Biochemist: This site on a dUTPase from Eubacteriales mixes greasy side chains with charges of both signs, across helices and loops. How can a nanobody cover the former without stranding the latter?

The target sequence is: MYHIAKLYQNEEKRLASSGEEIFSRQFFDKALLNFMSQLGMLYQTLSRKANRKELMGAYVNGFKGILTIGVALHCQEDISEPEIGSDRPLSEQVFFELYEKCNVLTYTLKDSAFYSLFSSYLALGKMLGLNFDDISYVYYEEKD

The starting nanobody is: EVQLVESGGGLVQAGGSLRLSCVASGITIEDSFVAWYRQPPGNERDWVATIRSSTPYYADSVKGRFTVSRDNAKNTLYLQMNSLEPEDTATYYCWDTFRKIWGQGTLVTVSS

Co-folded model of the target and the binder:
């Protein structure tokens, strides 16, 4: 069982203290577009064959972004680690699939669409060889 | 205090039309995401249609037959349903994503 509930709670507290209205269409759109931007930056990091520290940092930036989306949608449930290991090679198709899930979320507005997106992002982290404890540690070490 | 109230359902022959309304109170529909869902008998609720700003989106099963629209002055979301088929029989709901609130629903029955 992931400790994702604590991460949501931390992100929710940070957002609440900002004074921004986070339960609005405008905030959701901004959060989702920010996540899509972070996903592109993560791809750039991979394309440049950046070191493991840079790769982890880029991944954690996207991880923060998806938690923000989850808070905006009131989706603070624990998400199970994907059952299937990374048995397909990492490719550009993985990123295209993530972008497609972002697009579907914009108009279905369904919890299951968000959970599908989040699970696919966690699977990407596993494909990259990033374990959840290290992701969580880097998340808490970054002050932003 | 937030409420979504659907109306306009009923019994209609296949090929017929109905117009559903969803009146919101306690929120401003344009500032939220309110979508149409439906629950066929014995099944889960399925997404039907959403309008974002002025751009409508539809499930494949209703595209070309249903039209979603919003009247901001009346704080109301509409679903115009044309060329109805027996498979469209369901309870139709409004859903406010940000507040996790369903309306009570309005039943649509399409007979052959």
């Amino acid at each position: 069982m992931y400790h994702i509930a604590k991460l949501y709670q931390n992100e929710e507290k940070r957002l609440a203290s900002s004074g921004e209205e986070i339960f609005s269409r405008q905030f959701f759109d901004k959060a989702l577009l920010n996540f899509m931007s972070q996903l592109g930056m993560l791809y750039q990091t991979l394309s440049r064959k950046a070191n493991r520290k840079e790769l982890m940092g880029a991944y954690v930036n996207g991880f923060k972004g998806i938690l923000t989306i989850g808070v905006a949608l009131h989706c603070q449930e624990d998400i199970s680690e994907p059952e299937i290991g990374s048995d397909r090679p990492l490719s550009e198709q993985v990123f295209f699939e993530l972008y497609e899930k972002c697009n579907v979320l914009t108009y279905t507005l369904k919890d299951s669409a968000f959970y599908s997106l989040f699970s696919s992002y966690l699977a990407l982290g596993k494909m990259l060889g990033l374990n959840f404890d290290d992701i969580s540690y880097v998340y808490y070490e970054e002050k932003d | 205090e937030v409420q979504l109230v659907e109306s306009g359902g009923g019994l209609v022959q296949a090929g017929g039309s109905l117009r559903l309304s969803c009146v919101a109170s306690g929120i401003t529909i344009e500032d939220s995401f309110v979508a149409w869902y439906r629950q066929p008998p014995g099944n889960e609720r399925d997404w039907v249609a959403t309008i974002r700003s002025s751009t409508p989106y539809y499930a494949d099963s209703v595209k070309g037959r249903f039209t979603v629209s919003r009247d901001n002055a009346k704080n109301t979301l509409y679903l115009q349903m044309n060329s109805l088929e027996p498979e469209d029989t369901a309870t139709y709901y409004c859903w406010d994503t940000f507040r996790k609130i369903w309306g009570q629903g309005t039943l649509v029955t399409v007979s052959s």

Structural biologist: That takes a fit in both shape and charge. Every structure and outcome here is predicted, not measured. Numbering runs sequentially along each chain, not by an antibody scheme. Swaps are always in the binder, made on the best design so far.

Biochemist: Take Y to D at position 57 in CDR2, plus F to L at position 98 and R to K at position 99 in CDR3.

Structural biologist: The starting design can't be placed reliably, so the old residues have no known partners. Predicted affinity is lower, and the variant's placement is also uncertain.

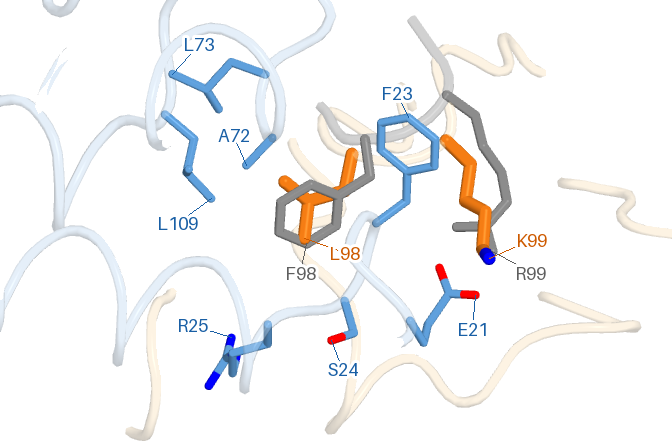
F to L at position 98 and R to K at position 99 near target F23, R25 and L73, with old side chains gray, new ones orange and target residues blue. In every panel, a dashed line is a polar contact in that particular model; only those that persist from model to model count as bonds in the text.

Biochemist: E to W at position 30 in CDR1, T to Y at position 97 and K to W at position 100 in CDR3?

Structural biologist: This scores below the start. Three added aromatics yield no dependable pose.

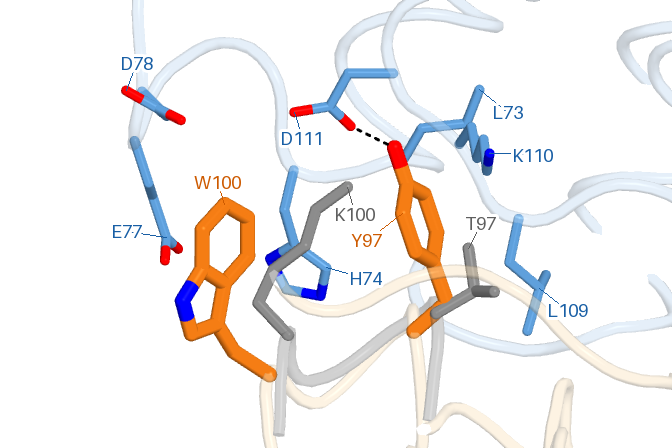
T to Y at position 97 and K to W at position 100 near target H74, L109 and D111.

Biochemist: F to R at position 33 in CDR1, R to H at position 52 in CDR2, and F to L at position 98?

Structural biologist: By the model, it is less likely to bind, with no trustworthy contacts to say why.

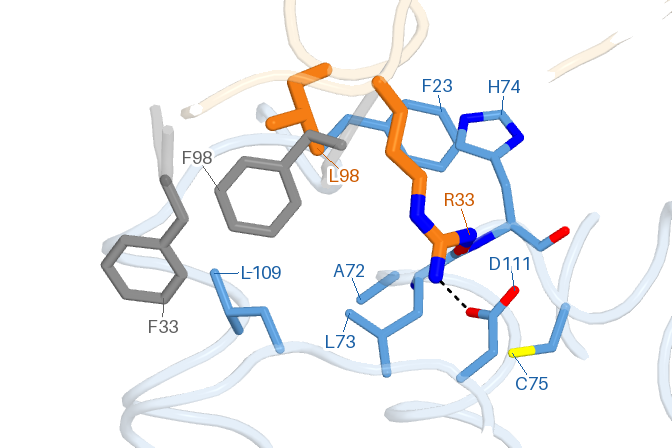
F to L at position 98 and F to R at position 33 near target F23, L73 and L109.

Biochemist: F to R at position 33, Y to P at position 57 and K to V at position 100?

Structural biologist: Predicted affinity is below the start's, and the pose stays unresolved.

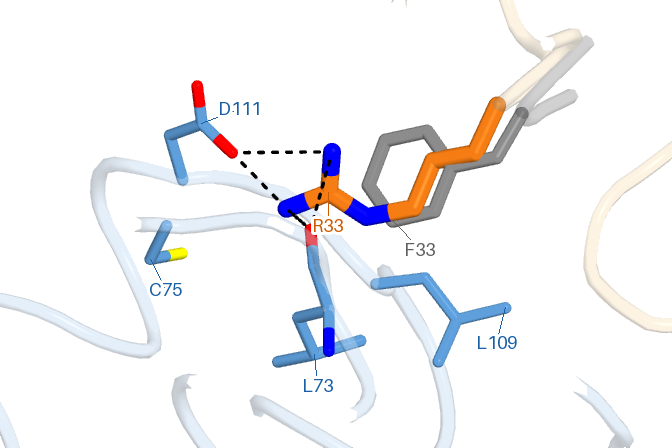
F to R at position 33 near target L73, L109 and D111, with the old binder overlaid on the new pose.

Biochemist: F to P at position 33 with Y to V at position 57?

Structural biologist: That scores lower and remains unplaced. Losing two aromatic rings may cost packing surface.

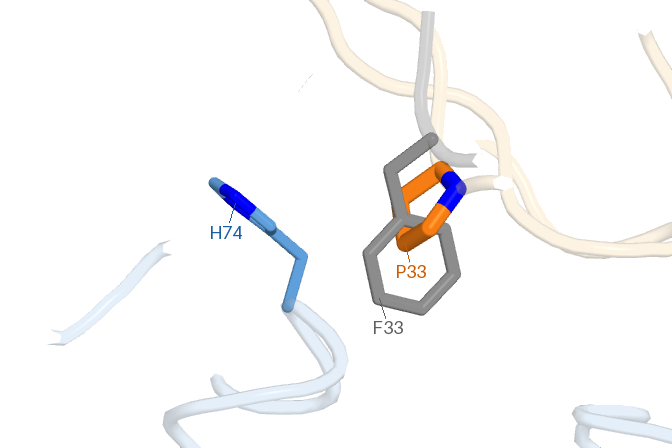
F to P at position 33 near target H74, with the old binder overlaid on the new pose.

Biochemist: D to T at position 31 in CDR1, with F to R at position 33?

Structural biologist: The model finds binding less likely and settles on no orientation. The starting design stays.

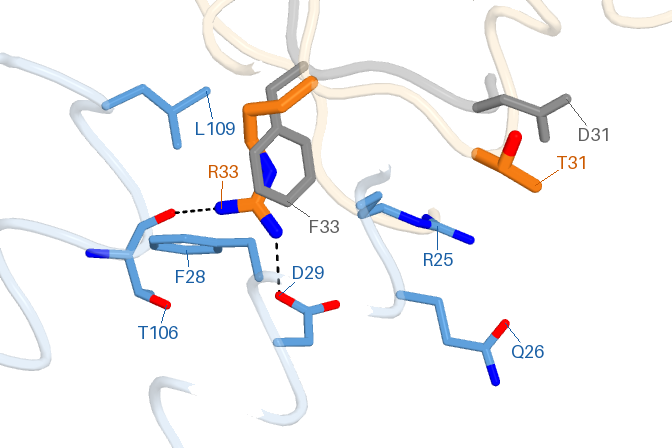
F to R at position 33 and D to T at position 31 near target R25, Q26 and L109.

Biochemist: S to Q at position 32 in CDR1, and T to S at position 97?

Structural biologist: Predicted affinity is higher, and both swaps carry forward. A credible pose appears, with binder Q32 grazing target F23 and binder S97 against target L109. The smaller serine may ease the fit, but either swap could be responsible.

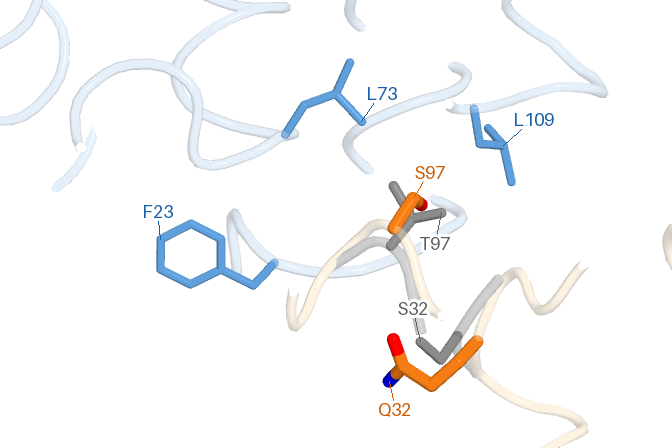
T to S at position 97 and S to Q at position 32 near target F23, L73 and L109.

Biochemist: In CDR3, W to E at position 95 and K to M at position 100?

Structural biologist: W95 brushes target T108, L109 and D111. K100 hydrogen-bonds to the target's L73 backbone, rests on H74 and forms a salt bridge with D111. The variant scores below the best design so far, and the pose becomes uncertain. Removing a positive charge and adding a negative one near D111 probably hurts.

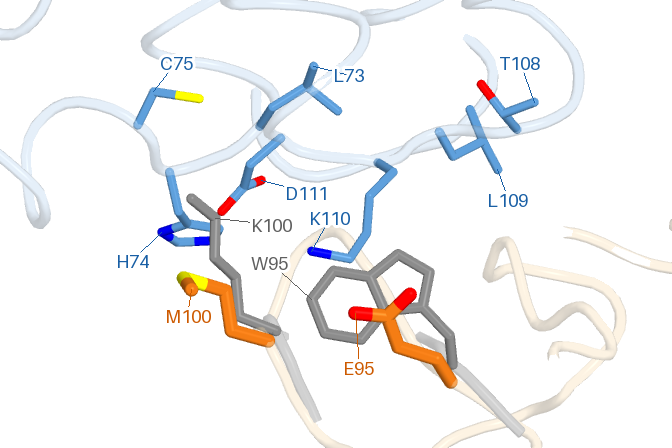
K to M at position 100 and W to E at position 95 near target H74 and D111, with the variant overlaid on the earlier pose.

Biochemist: T to N at position 28 in CDR1, and S to G at position 97?

Structural biologist: T28 has no lasting partner, while S97 lies against target L109. Predicted affinity is far higher, so both are kept. N28 makes no regular contact and G97 only skims L109, but binder F33 gains packing on target T108, W95 on L109, and framework D46 bridges to target K110. Glycine may let its neighbours settle closer, though its effect isn't isolated.

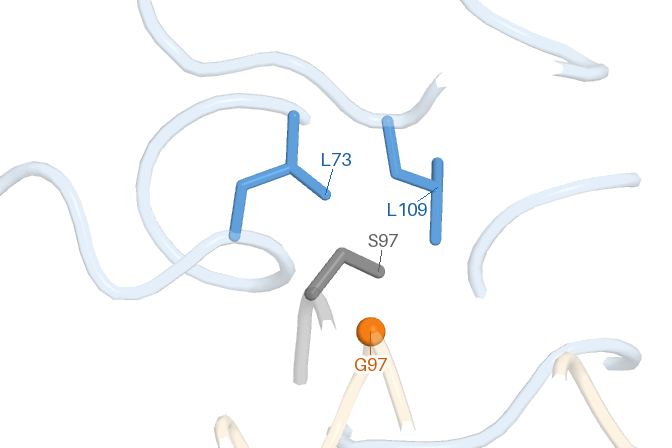
S to G at position 97 near target L73 and L109.

Biochemist: Y to L at position 57 and W to Y at position 95?

Structural biologist: Y57 rests on target Y107, and W95 on L109. This scores far below the best design so far. L57 still meets Y107, while Y95 hydrogen-bonds to L109's backbone. Binder R45 gains a backbone hydrogen bond to target K110, but binder E30, D46 and R52 lose contacts with target R25, K110 and T106, respectively. The new bonds apparently don't replace the lost packing and salt bridge.

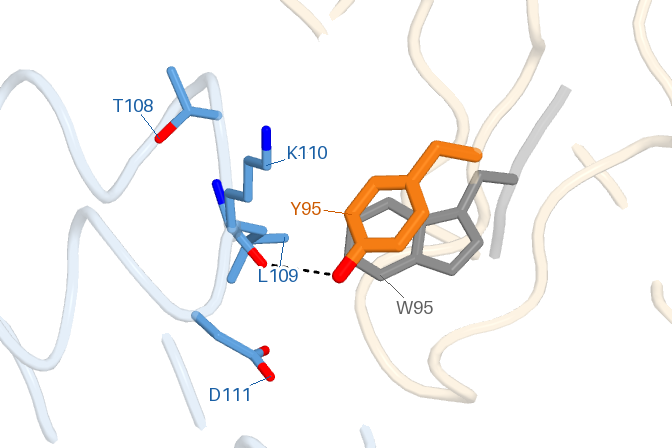
W to Y at position 95 near target T108, L109 and K110.

Biochemist: T to I at position 50 in CDR2, and F to M at position 98?

Structural biologist: T50 packs against target Y107 and hydrogen-bonds to its backbone. F98 nestles among target F23, S24, R25, F28, L73 and L109, its backbone bonding to H74. Binding is far less likely, by the model, and no reliable pose remains. Isoleucine lacks the hydroxyl, and methionine may fill that hollow poorly.

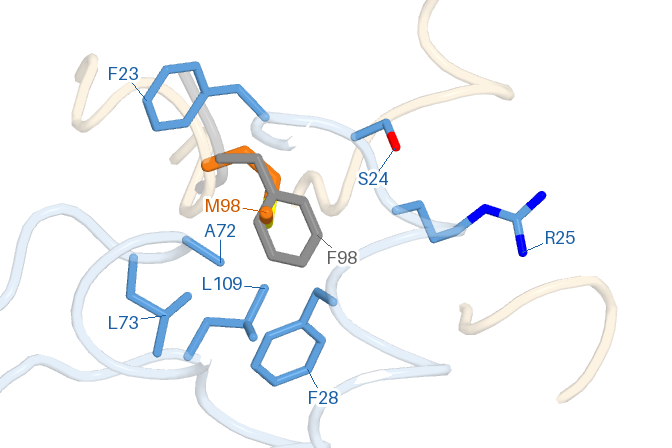
F to M at position 98 near target F23, F28, L73 and L109.

Biochemist: S to V at position 53 in CDR2, and R to T at position 99?

Structural biologist: S53 just reaches target R25, and R99 hydrogen-bonds to target F23's backbone. Predicted affinity is much lower. V53 still grazes R25, while T99, probably too short, has no consistent partner.

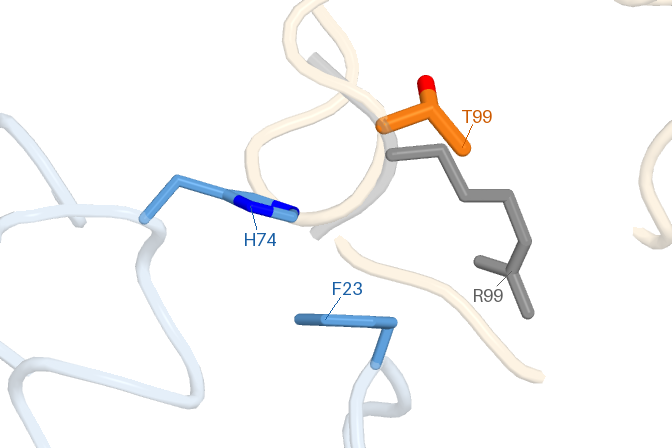
R to T at position 99 near target F23 and H74.

Biochemist: Q to H at position 32 and R to E at position 52?

Structural biologist: Q32 hydrogen-bonds to target Q26 and the R25 backbone. R52, though near the positive R25, pairs with target D29, bonds to T106's backbone and packs against T106 and Y107. The variant scores far lower and can't be placed with confidence. Glutamate may repel D29, and histidine may miss glutamine's bonds.

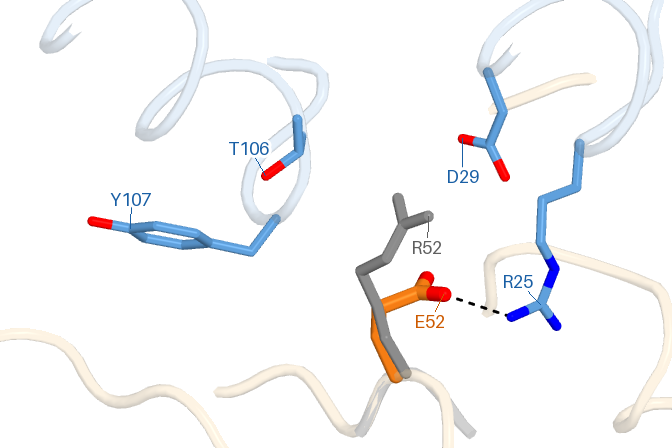
R to E at position 52 near target R25, D29, T106 and Y107.

Biochemist: D to N at position 31 and G to S at position 97?

Structural biologist: D31's backbone hydrogen-bonds to target Q26, and G97 skims L109. The model makes binding far less likely, with no dependable pose. Restoring serine may crowd the loop, but these light contacts don't explain so large a drop.

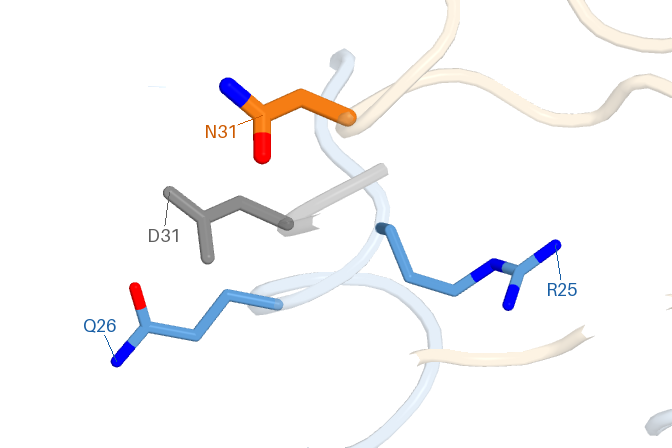
D to N at position 31 near target R25 and Q26.

Biochemist: Q to L at position 32, T to G at position 50 and Y to N at position 57?

Structural biologist: Q32 holds target R25 and Q26, while T50 and Y57 meet Y107. Predicted affinity is far lower, and the placement turns doubtful, plausibly because hydrogen bonds and aromatic packing go together.

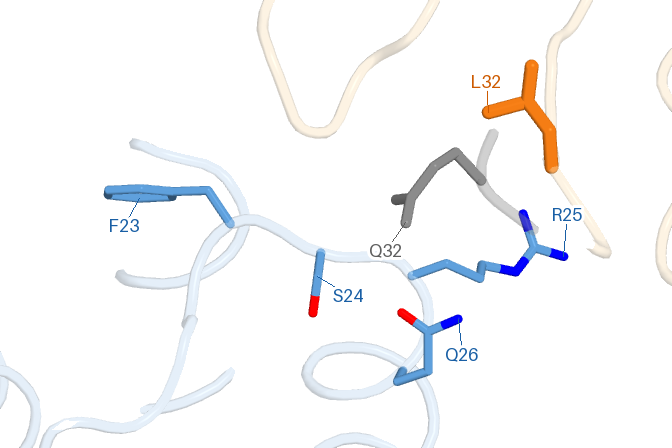
Q to L at position 32 near target R25 and Q26.

Biochemist: F to L at position 33 and F to V at position 98?

Structural biologist: F33 covers target Y107, T108 and L109, and F98 occupies its hollow. This scores below the best design so far. L33 meets R25 and L109, while V98 keeps only F23, S24 and the H74 bond. The backbone bond to target R25 passes from binder E30 to D31, and binder D46 and W95 lose their grip on target K110 and L109. Smaller side chains seem to underfill the site.

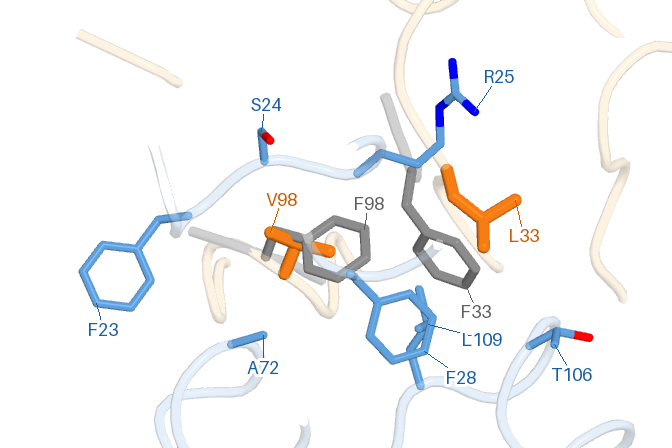
F to V at position 98 and F to L at position 33 near target F23, F28 and L109.

Biochemist: D to T at position 31, S to D at position 53 and K to R at position 100?

Structural biologist: D31 bonds to target Q26 through its backbone, S53 grazes R25, and K100 engages L73, H74 and D111. Predicted affinity is higher, and all three are kept. T31 and R100 preserve those contacts, and D53 forms a salt bridge with target R25, although binder E30 loses its bond there. The new charge pair is a plausible cause, but no variant tests it alone.

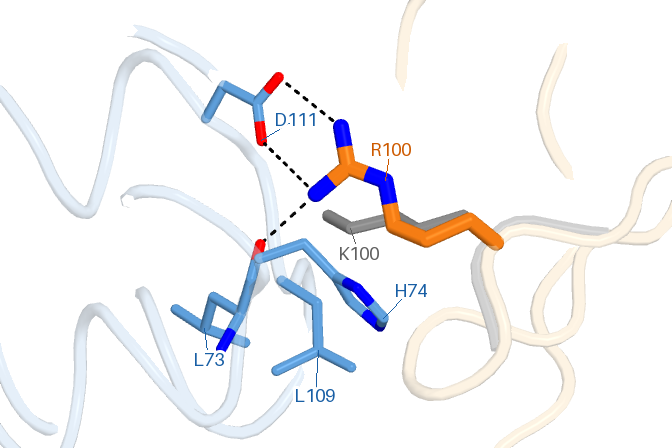
K to R at position 100 near target L73, H74 and D111.

Biochemist: Which design is best overall?

Structural biologist: That one, which scores far above the start and has a confidently predicted interface. It carries N28, T31, Q32, D53, G97 and R100.

Its sequence is: EVQLVESGGGLVQAGGSLRLSCVASGINIETQFVAWYRQPPGNERDWVATIRDSTPYYADSVKGRFTVSRDNAKNTLYLQMNSLEPEDTATYYCWDGFRRIWGQGTLVTVSS

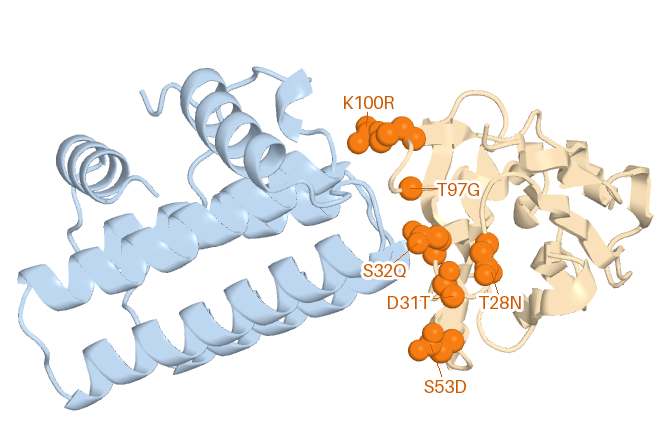
The final complex, with the target pale blue, the binder pale orange and side chains that differ from the start as orange spheres.

Biochemist: So what does this target want from a binder?

Structural biologist: The predictions favor aromatic packing: binder F98 among target F23, F28, L73 and L109, with F33, Y57, W95 and framework W47 along target Y107 to K110. Binder Q32, T50 and framework Y37 supply hydrogen bonds to the target's backbone, and position 97 seems to suit glycine. Charges pair up: binder R52 with target D29, D53 with R25, D46 with K110, and R100 with D111.

They argue against shrinking those aromatics, removing those hydrogen-bonding groups, shortening binder R99 or putting acids near target D29 and D111. Since the swaps come in groups, each single-position preference remains an inference.